The target is a phage protein from Bacillales.

Target sequence: MNEQILDWITRFQRDKDIEALAHLKKYCFRMIEPLIVEFTCKHGKEAGELLRLKWDKRFYFIFTKYQVNVGLSLDTFVHNTYRFYFMQELKKAGY

Starting minibinder sequence: SYSEEQLFEMFKKEARRVGVSDLSIIKEGFQYLMAQVQALDLNKGQEKELVKYVAQVTKEAVNQ

All structures and binding changes here are computed from modelled interfaces, and none is measured.

## L to F at position 40

We begin by swapping L to F at position 40, in a binder loop, and predicted affinity falls. The leucine rests against the target's I62, T81 and Y85, whereas the mutant cannot be placed reliably on the target. Both side chains are hydrophobic, so the rigid ring's shape may be the trouble. The starting design remains our parent, the best design so far.

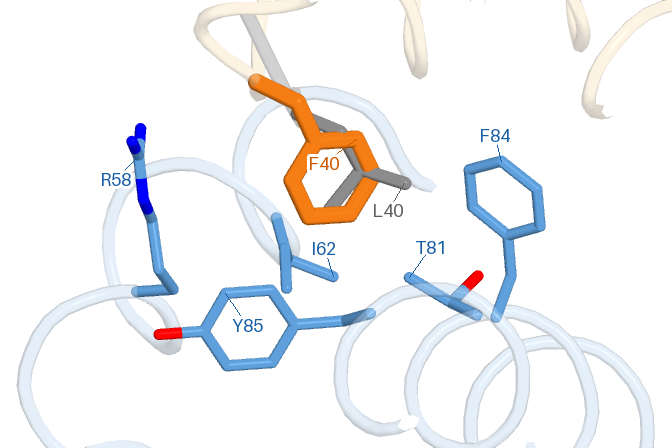
L to F at position 40, with the old side chain in gray, the new one in orange and target residues, including I62, T81 and Y85, in blue. Here and below, any dashes link polar atoms that lie close in one sampled model; a bond that most other predictions lack is treated as absent in the text.

## A to Y at position 39

Next comes A to Y at position 39, in the binder's second helix. Predicted affinity falls. The alanine's methyl group tucks against the target's I62 and K65, and with tyrosine the binding arrangement becomes uncertain. There is probably too little room for a ring, and the alanine stays.

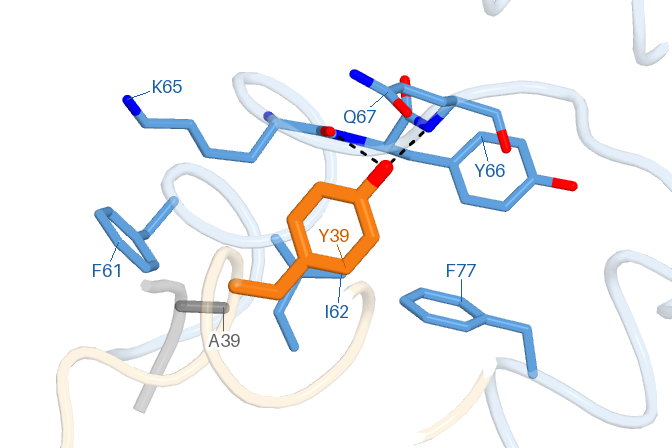
A to Y at position 39, beside target residues I62, K65 and F77.

## L to D at position 50

In the binder's third helix, we swap L to D at position 50, and predicted affinity falls sharply. The parent's leucine lies against the target's F84, while the mutant yields no trustworthy complex. A short, charged side chain is likely a poor partner for that aromatic ring, so we keep leucine.

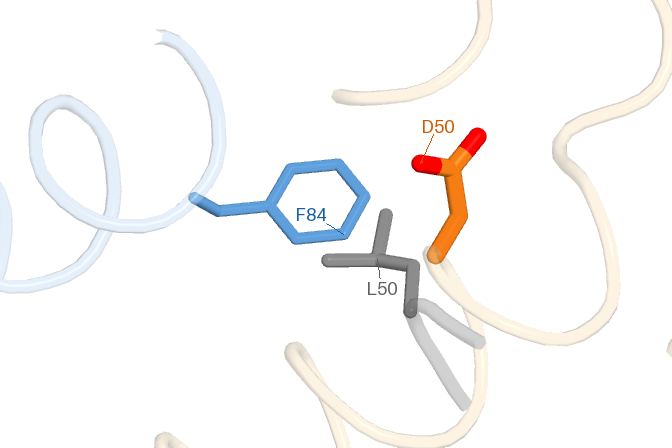
L to D at position 50, beside the target's F84.

## L to K at position 40

Back in the loop, L to K at position 40 brings a large fall in predicted affinity. Leucine's fit against the target's I62, T81 and Y85 gives way to an uncertain placement. Burying a charge on this largely nonpolar patch would plausibly be costly. The parent stands.

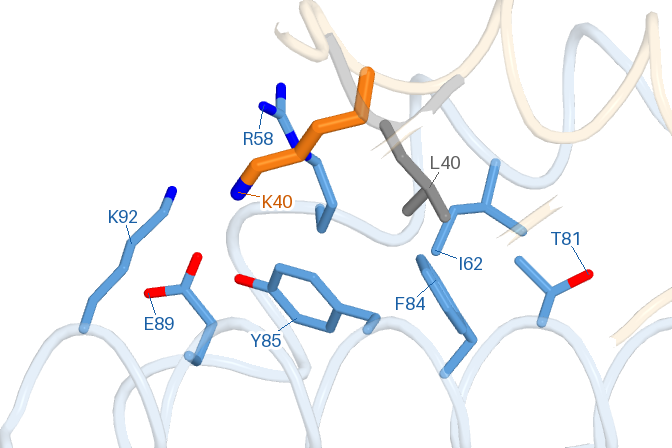
L to K at position 40, laid onto the parent's pose, with target residues including R58, I62, T81 and Y85.

## Q to N at position 38

With Q to N at position 38, in the second helix, predicted affinity rises. Glutamine leans on the target's K65, while the shorter asparagine only grazes K65 and F61. That lighter contact does not explain the gain. This mutant becomes the parent.

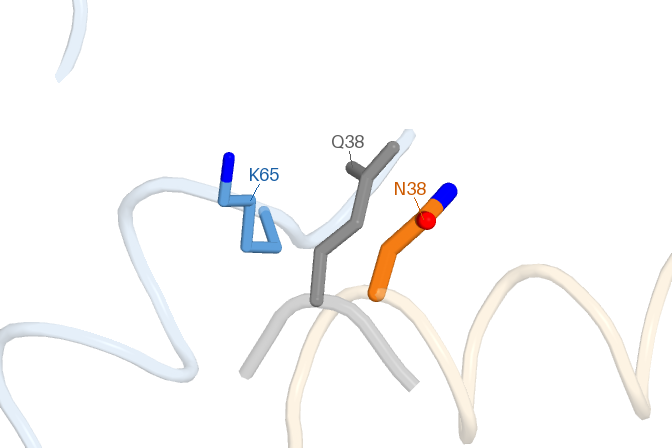
Q to N at position 38, near the target's K65.

## L to K at position 40, alongside N38

On the new parent we repeat L to K at position 40, and predicted affinity again falls steeply. Here leucine meets the target's T81, F84 and Y85, and the lysine mutant has no dependable bound structure. Charge seems unwelcome in both backgrounds, and leucine remains.

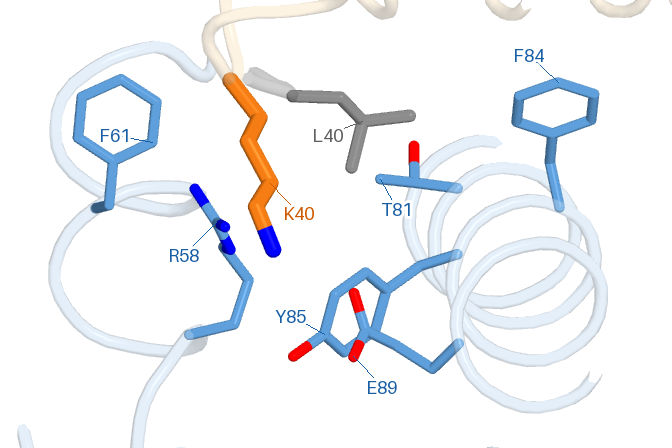
L to K at position 40, overlaid on the N38 parent's pose, with target residues including T81, F84 and Y85.

## Y to L at position 32

Now take Y to L at position 32, in the second helix. Predicted affinity rises substantially. Tyrosine touches the target's L72 and N80 and hydrogen-bonds to N80; leucine keeps both neighbours without the bond.

Elsewhere, the binder's Q36, A39 and Y53 gain contact with the target's N80, F77 and M87, respectively. Meanwhile Q36 loses a hydrogen bond to target T81, A39 leaves target I62, and binder L40 leaves target F84. The smaller side chain may let the helices settle more comfortably, and we carry it forward.

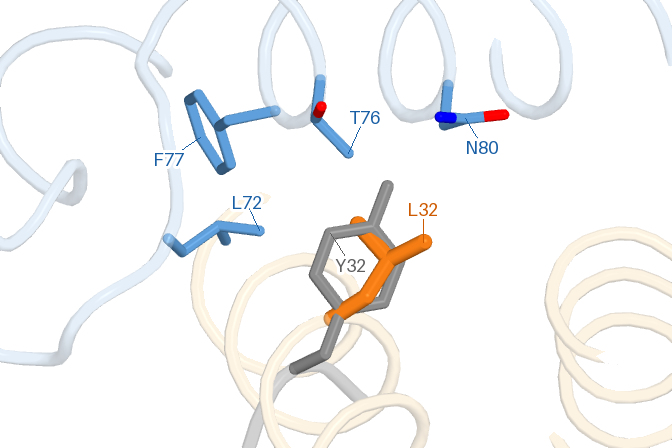
Y to L at position 32, among target residues L72, T76, F77 and N80.

## A to W at position 39

When we swap A to W at position 39, predicted affinity falls a long way. Alanine now sits against the target's K65 and F77, with a backbone hydrogen bond to R58. Tryptophan keeps that bond, adds one to R58's backbone, and spreads over the target's R58, F61, I62, T81, Y82 and Y85. The binder's Q31 and L40 also pick up target V70 and F84, respectively.

So more contact need not mean a better design. As with tyrosine, we can suspect crowding, and alanine stays.

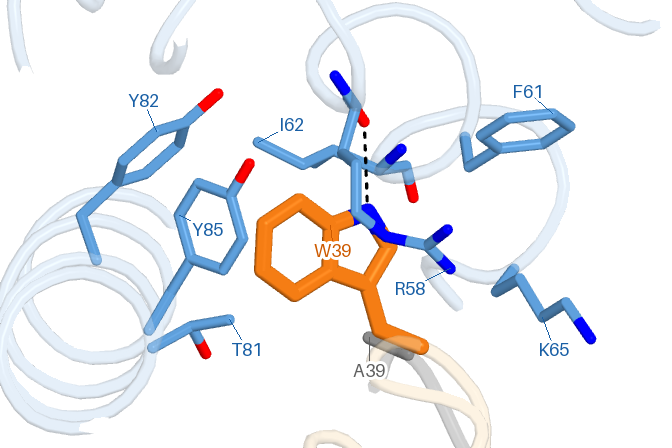
A to W at position 39, with target residues including R58, F61, I62, Y82 and Y85.

## E to D at position 49

The swap of E to D at position 49, in the third helix, leaves predicted affinity about level. Either acid touches the target's F84, hydrogen-bonds to Q88 and forms a salt bridge with K91. The binder's A39 regains target I62 and L40 regains target F84, with no evident benefit. We keep glutamate.

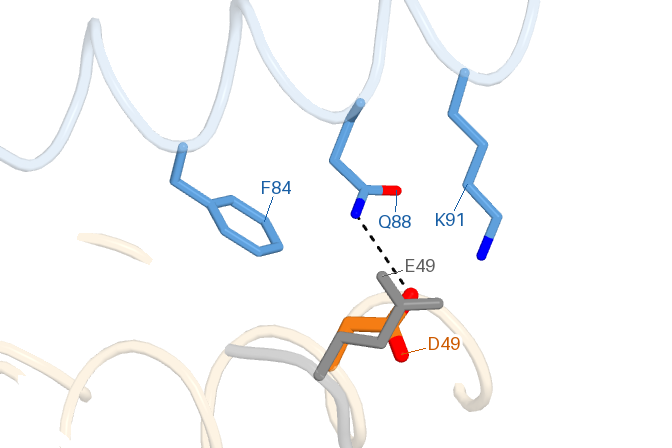
E to D at position 49, with target residues F84, Q88 and K91.

## Q to I at position 36

Our next mutant carries Q to I at position 36, in the second helix, and its predicted affinity rises. Both residues lie against the target's N80 and T81. Isoleucine gives up a hydrogen bond to T81's backbone, and the binder's V57 loses touch with target N80. A compact hydrophobic side chain may cover this surface more cheaply than an amide that must shed water. This is our new parent.

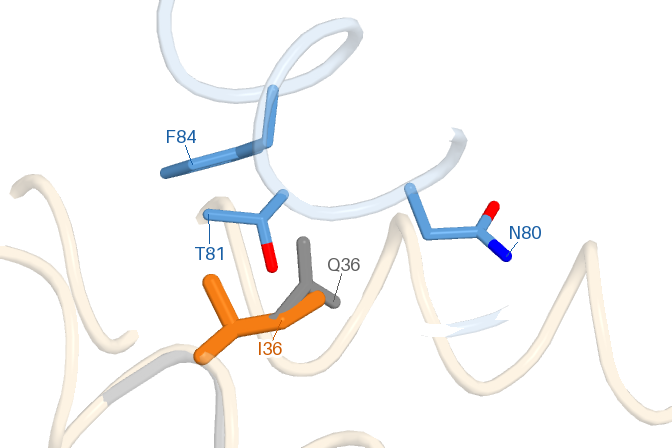
Q to I at position 36, beside target residues N80, T81 and F84.

## L to R at position 32

Swapping L to R at position 32 makes predicted affinity fall. In this parent, leucine reaches the target's L72, T76 and N80. Arginine retains only T76, and the binder's A39 parts from target K65. The long, charged side chain apparently fits this patch less snugly, so leucine stays.

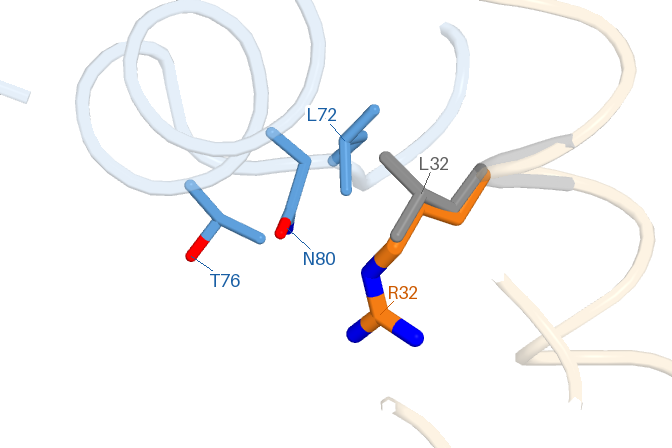
L to R at position 32, with target residues L72, T76 and N80.

## Q to K at position 31

Next door in the second helix, Q to K at position 31 hardly moves predicted affinity. Glutamine hydrogen-bonds to the backbone of the target's V70, whereas lysine just brushes V70 and L72. That bond seems to be worth little, and the parent is unchanged.

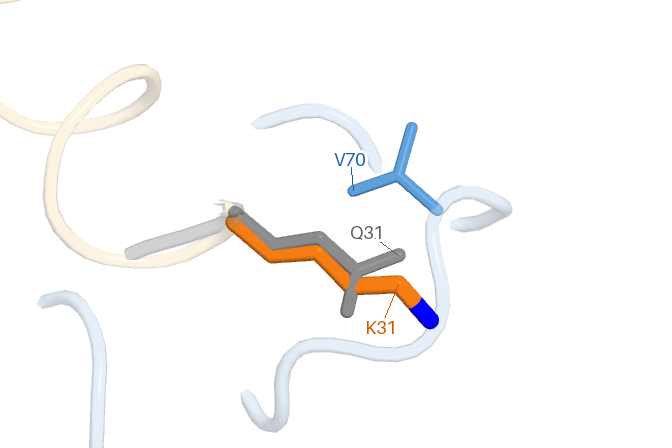
Q to K at position 31, near the target's V70.

## L to M at position 40

We return to the loop with L to M at position 40, and predicted affinity holds steady. Methionine keeps the target's T81 and Y85 and trades I62 for F84. The binder's A39 gains a backbone hydrogen bond to target R58 and loses K65. A flexible, uncharged chain can apparently stand in for leucine where a ring or a charge cannot. With no clear gain, we retain leucine.

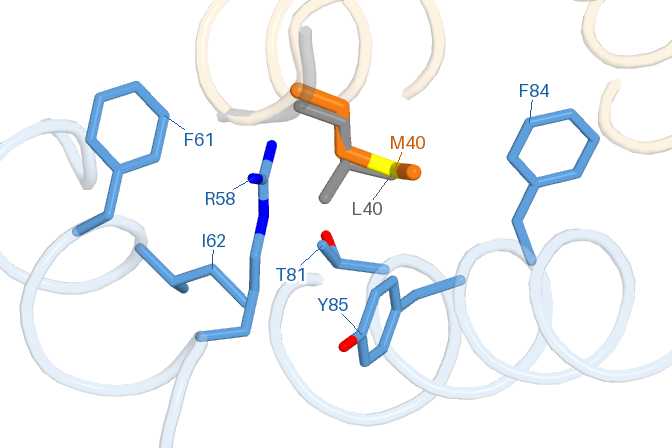
L to M at position 40, among target residues including I62, T81, F84 and Y85.

## E to M at position 49

For E to M at position 49, predicted affinity is essentially unchanged. Methionine still lies against the target's F84 but forfeits the hydrogen bond to Q88 and the salt bridge with K91. Those polar links may add little because water competes for them. Glutamate stays.

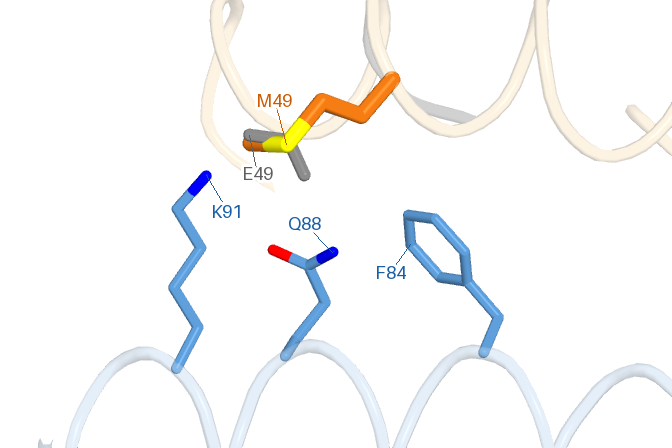
E to M at position 49, beside target residues F84, Q88 and K91.

## E to Y at position 49

The mutant with E to Y at position 49 roughly matches the parent in predicted affinity. Of glutamate's target partners, tyrosine keeps only F84, and the binder's A39 slips away from target K65. This position appears tolerant of both size and loss of charge. We continue with the same parent.

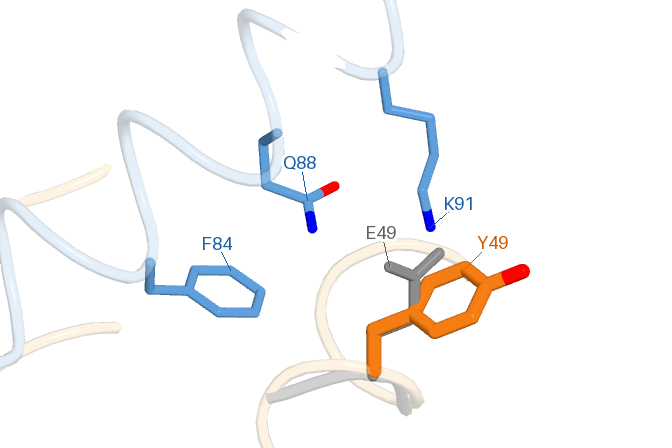
E to Y at position 49, near target residues F84, Q88 and K91.

## N to E at position 38

After N to E at position 38, predicted affinity stays about where it was. Asparagine skims the target's K65, and glutamate skims K65 and Q67 without forming a salt bridge. Since glutamate is about as long as glutamine, shortening alone is unlikely to explain the earlier gain here. We keep asparagine.

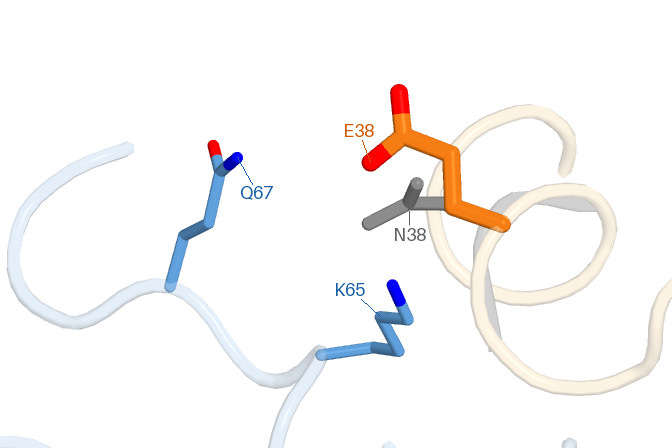
N to E at position 38, with target residues K65 and Q67.

## Y to F at position 53

In the third helix, Y to F at position 53 makes little difference to predicted affinity. Removing the hydroxyl ends the hydrogen bond and contact with the target's N80, but the ring still rests on R83, F84 and M87. The binder's L32 also loses target T76. The ring probably supplies most of this residue's contribution, and the parent keeps its tyrosine.

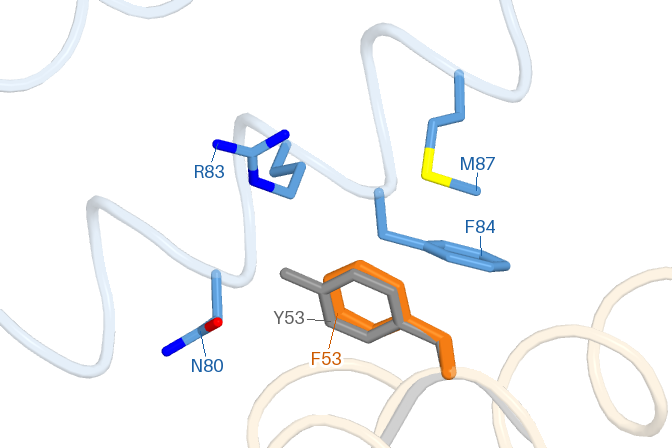
Y to F at position 53, among target residues N80, R83, F84 and M87.

## The overall best design

The best design carries Y to L at position 32, Q to I at position 36 and Q to N at position 38. Its interface is modelled with confidence, and its predicted affinity is far above the starting design's.

Final sequence: SYSEEQLFEMFKKEARRVGVSDLSIIKEGFQLLMAIVNALDLNKGQEKELVKYVAQVTKEAVNQ

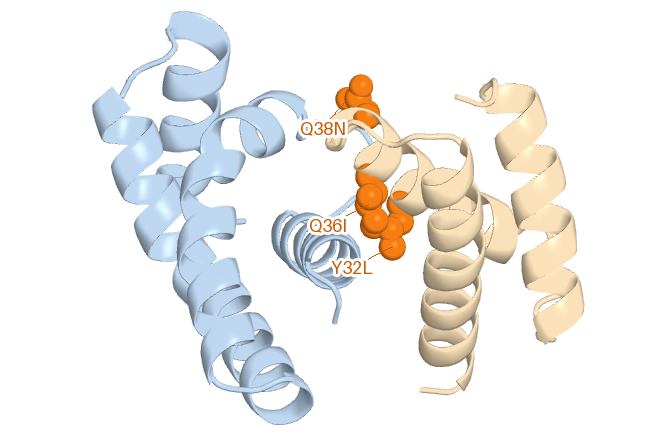
The whole final complex, with the target in pale blue, the binder in pale orange and the side chains that differ from the start as orange spheres.

## What this target wants

The predictions favor hydrophobic side chains of the appropriate size. Along the binder's second helix, that means leucine at 32 against the target's L72, T76 and N80, isoleucine at 36 against N80 and T81, and a small alanine at 39 against I62, K65 and F77. Loop position 40 takes leucine or methionine over the target's T81 and Y85. In the third helix, leucine at 50 and an aromatic ring at 53 flank the target's F84.

Polar contacts appear more negotiable. Binder positions 31 and 49 tolerate losing theirs, and at 38 asparagine and glutamate fare alike while hardly meeting the target. The binder's A35, L42 and Q46 contact the target's F77, F84 and Q88, respectively, but their importance is untested.

The predictions disfavor large rings at binder positions 32, 39 and 40, positive charge at 32 or 40, and aspartate at 50. On this surface, they favor a close nonpolar fit over extra bulk or extra hydrogen bonds.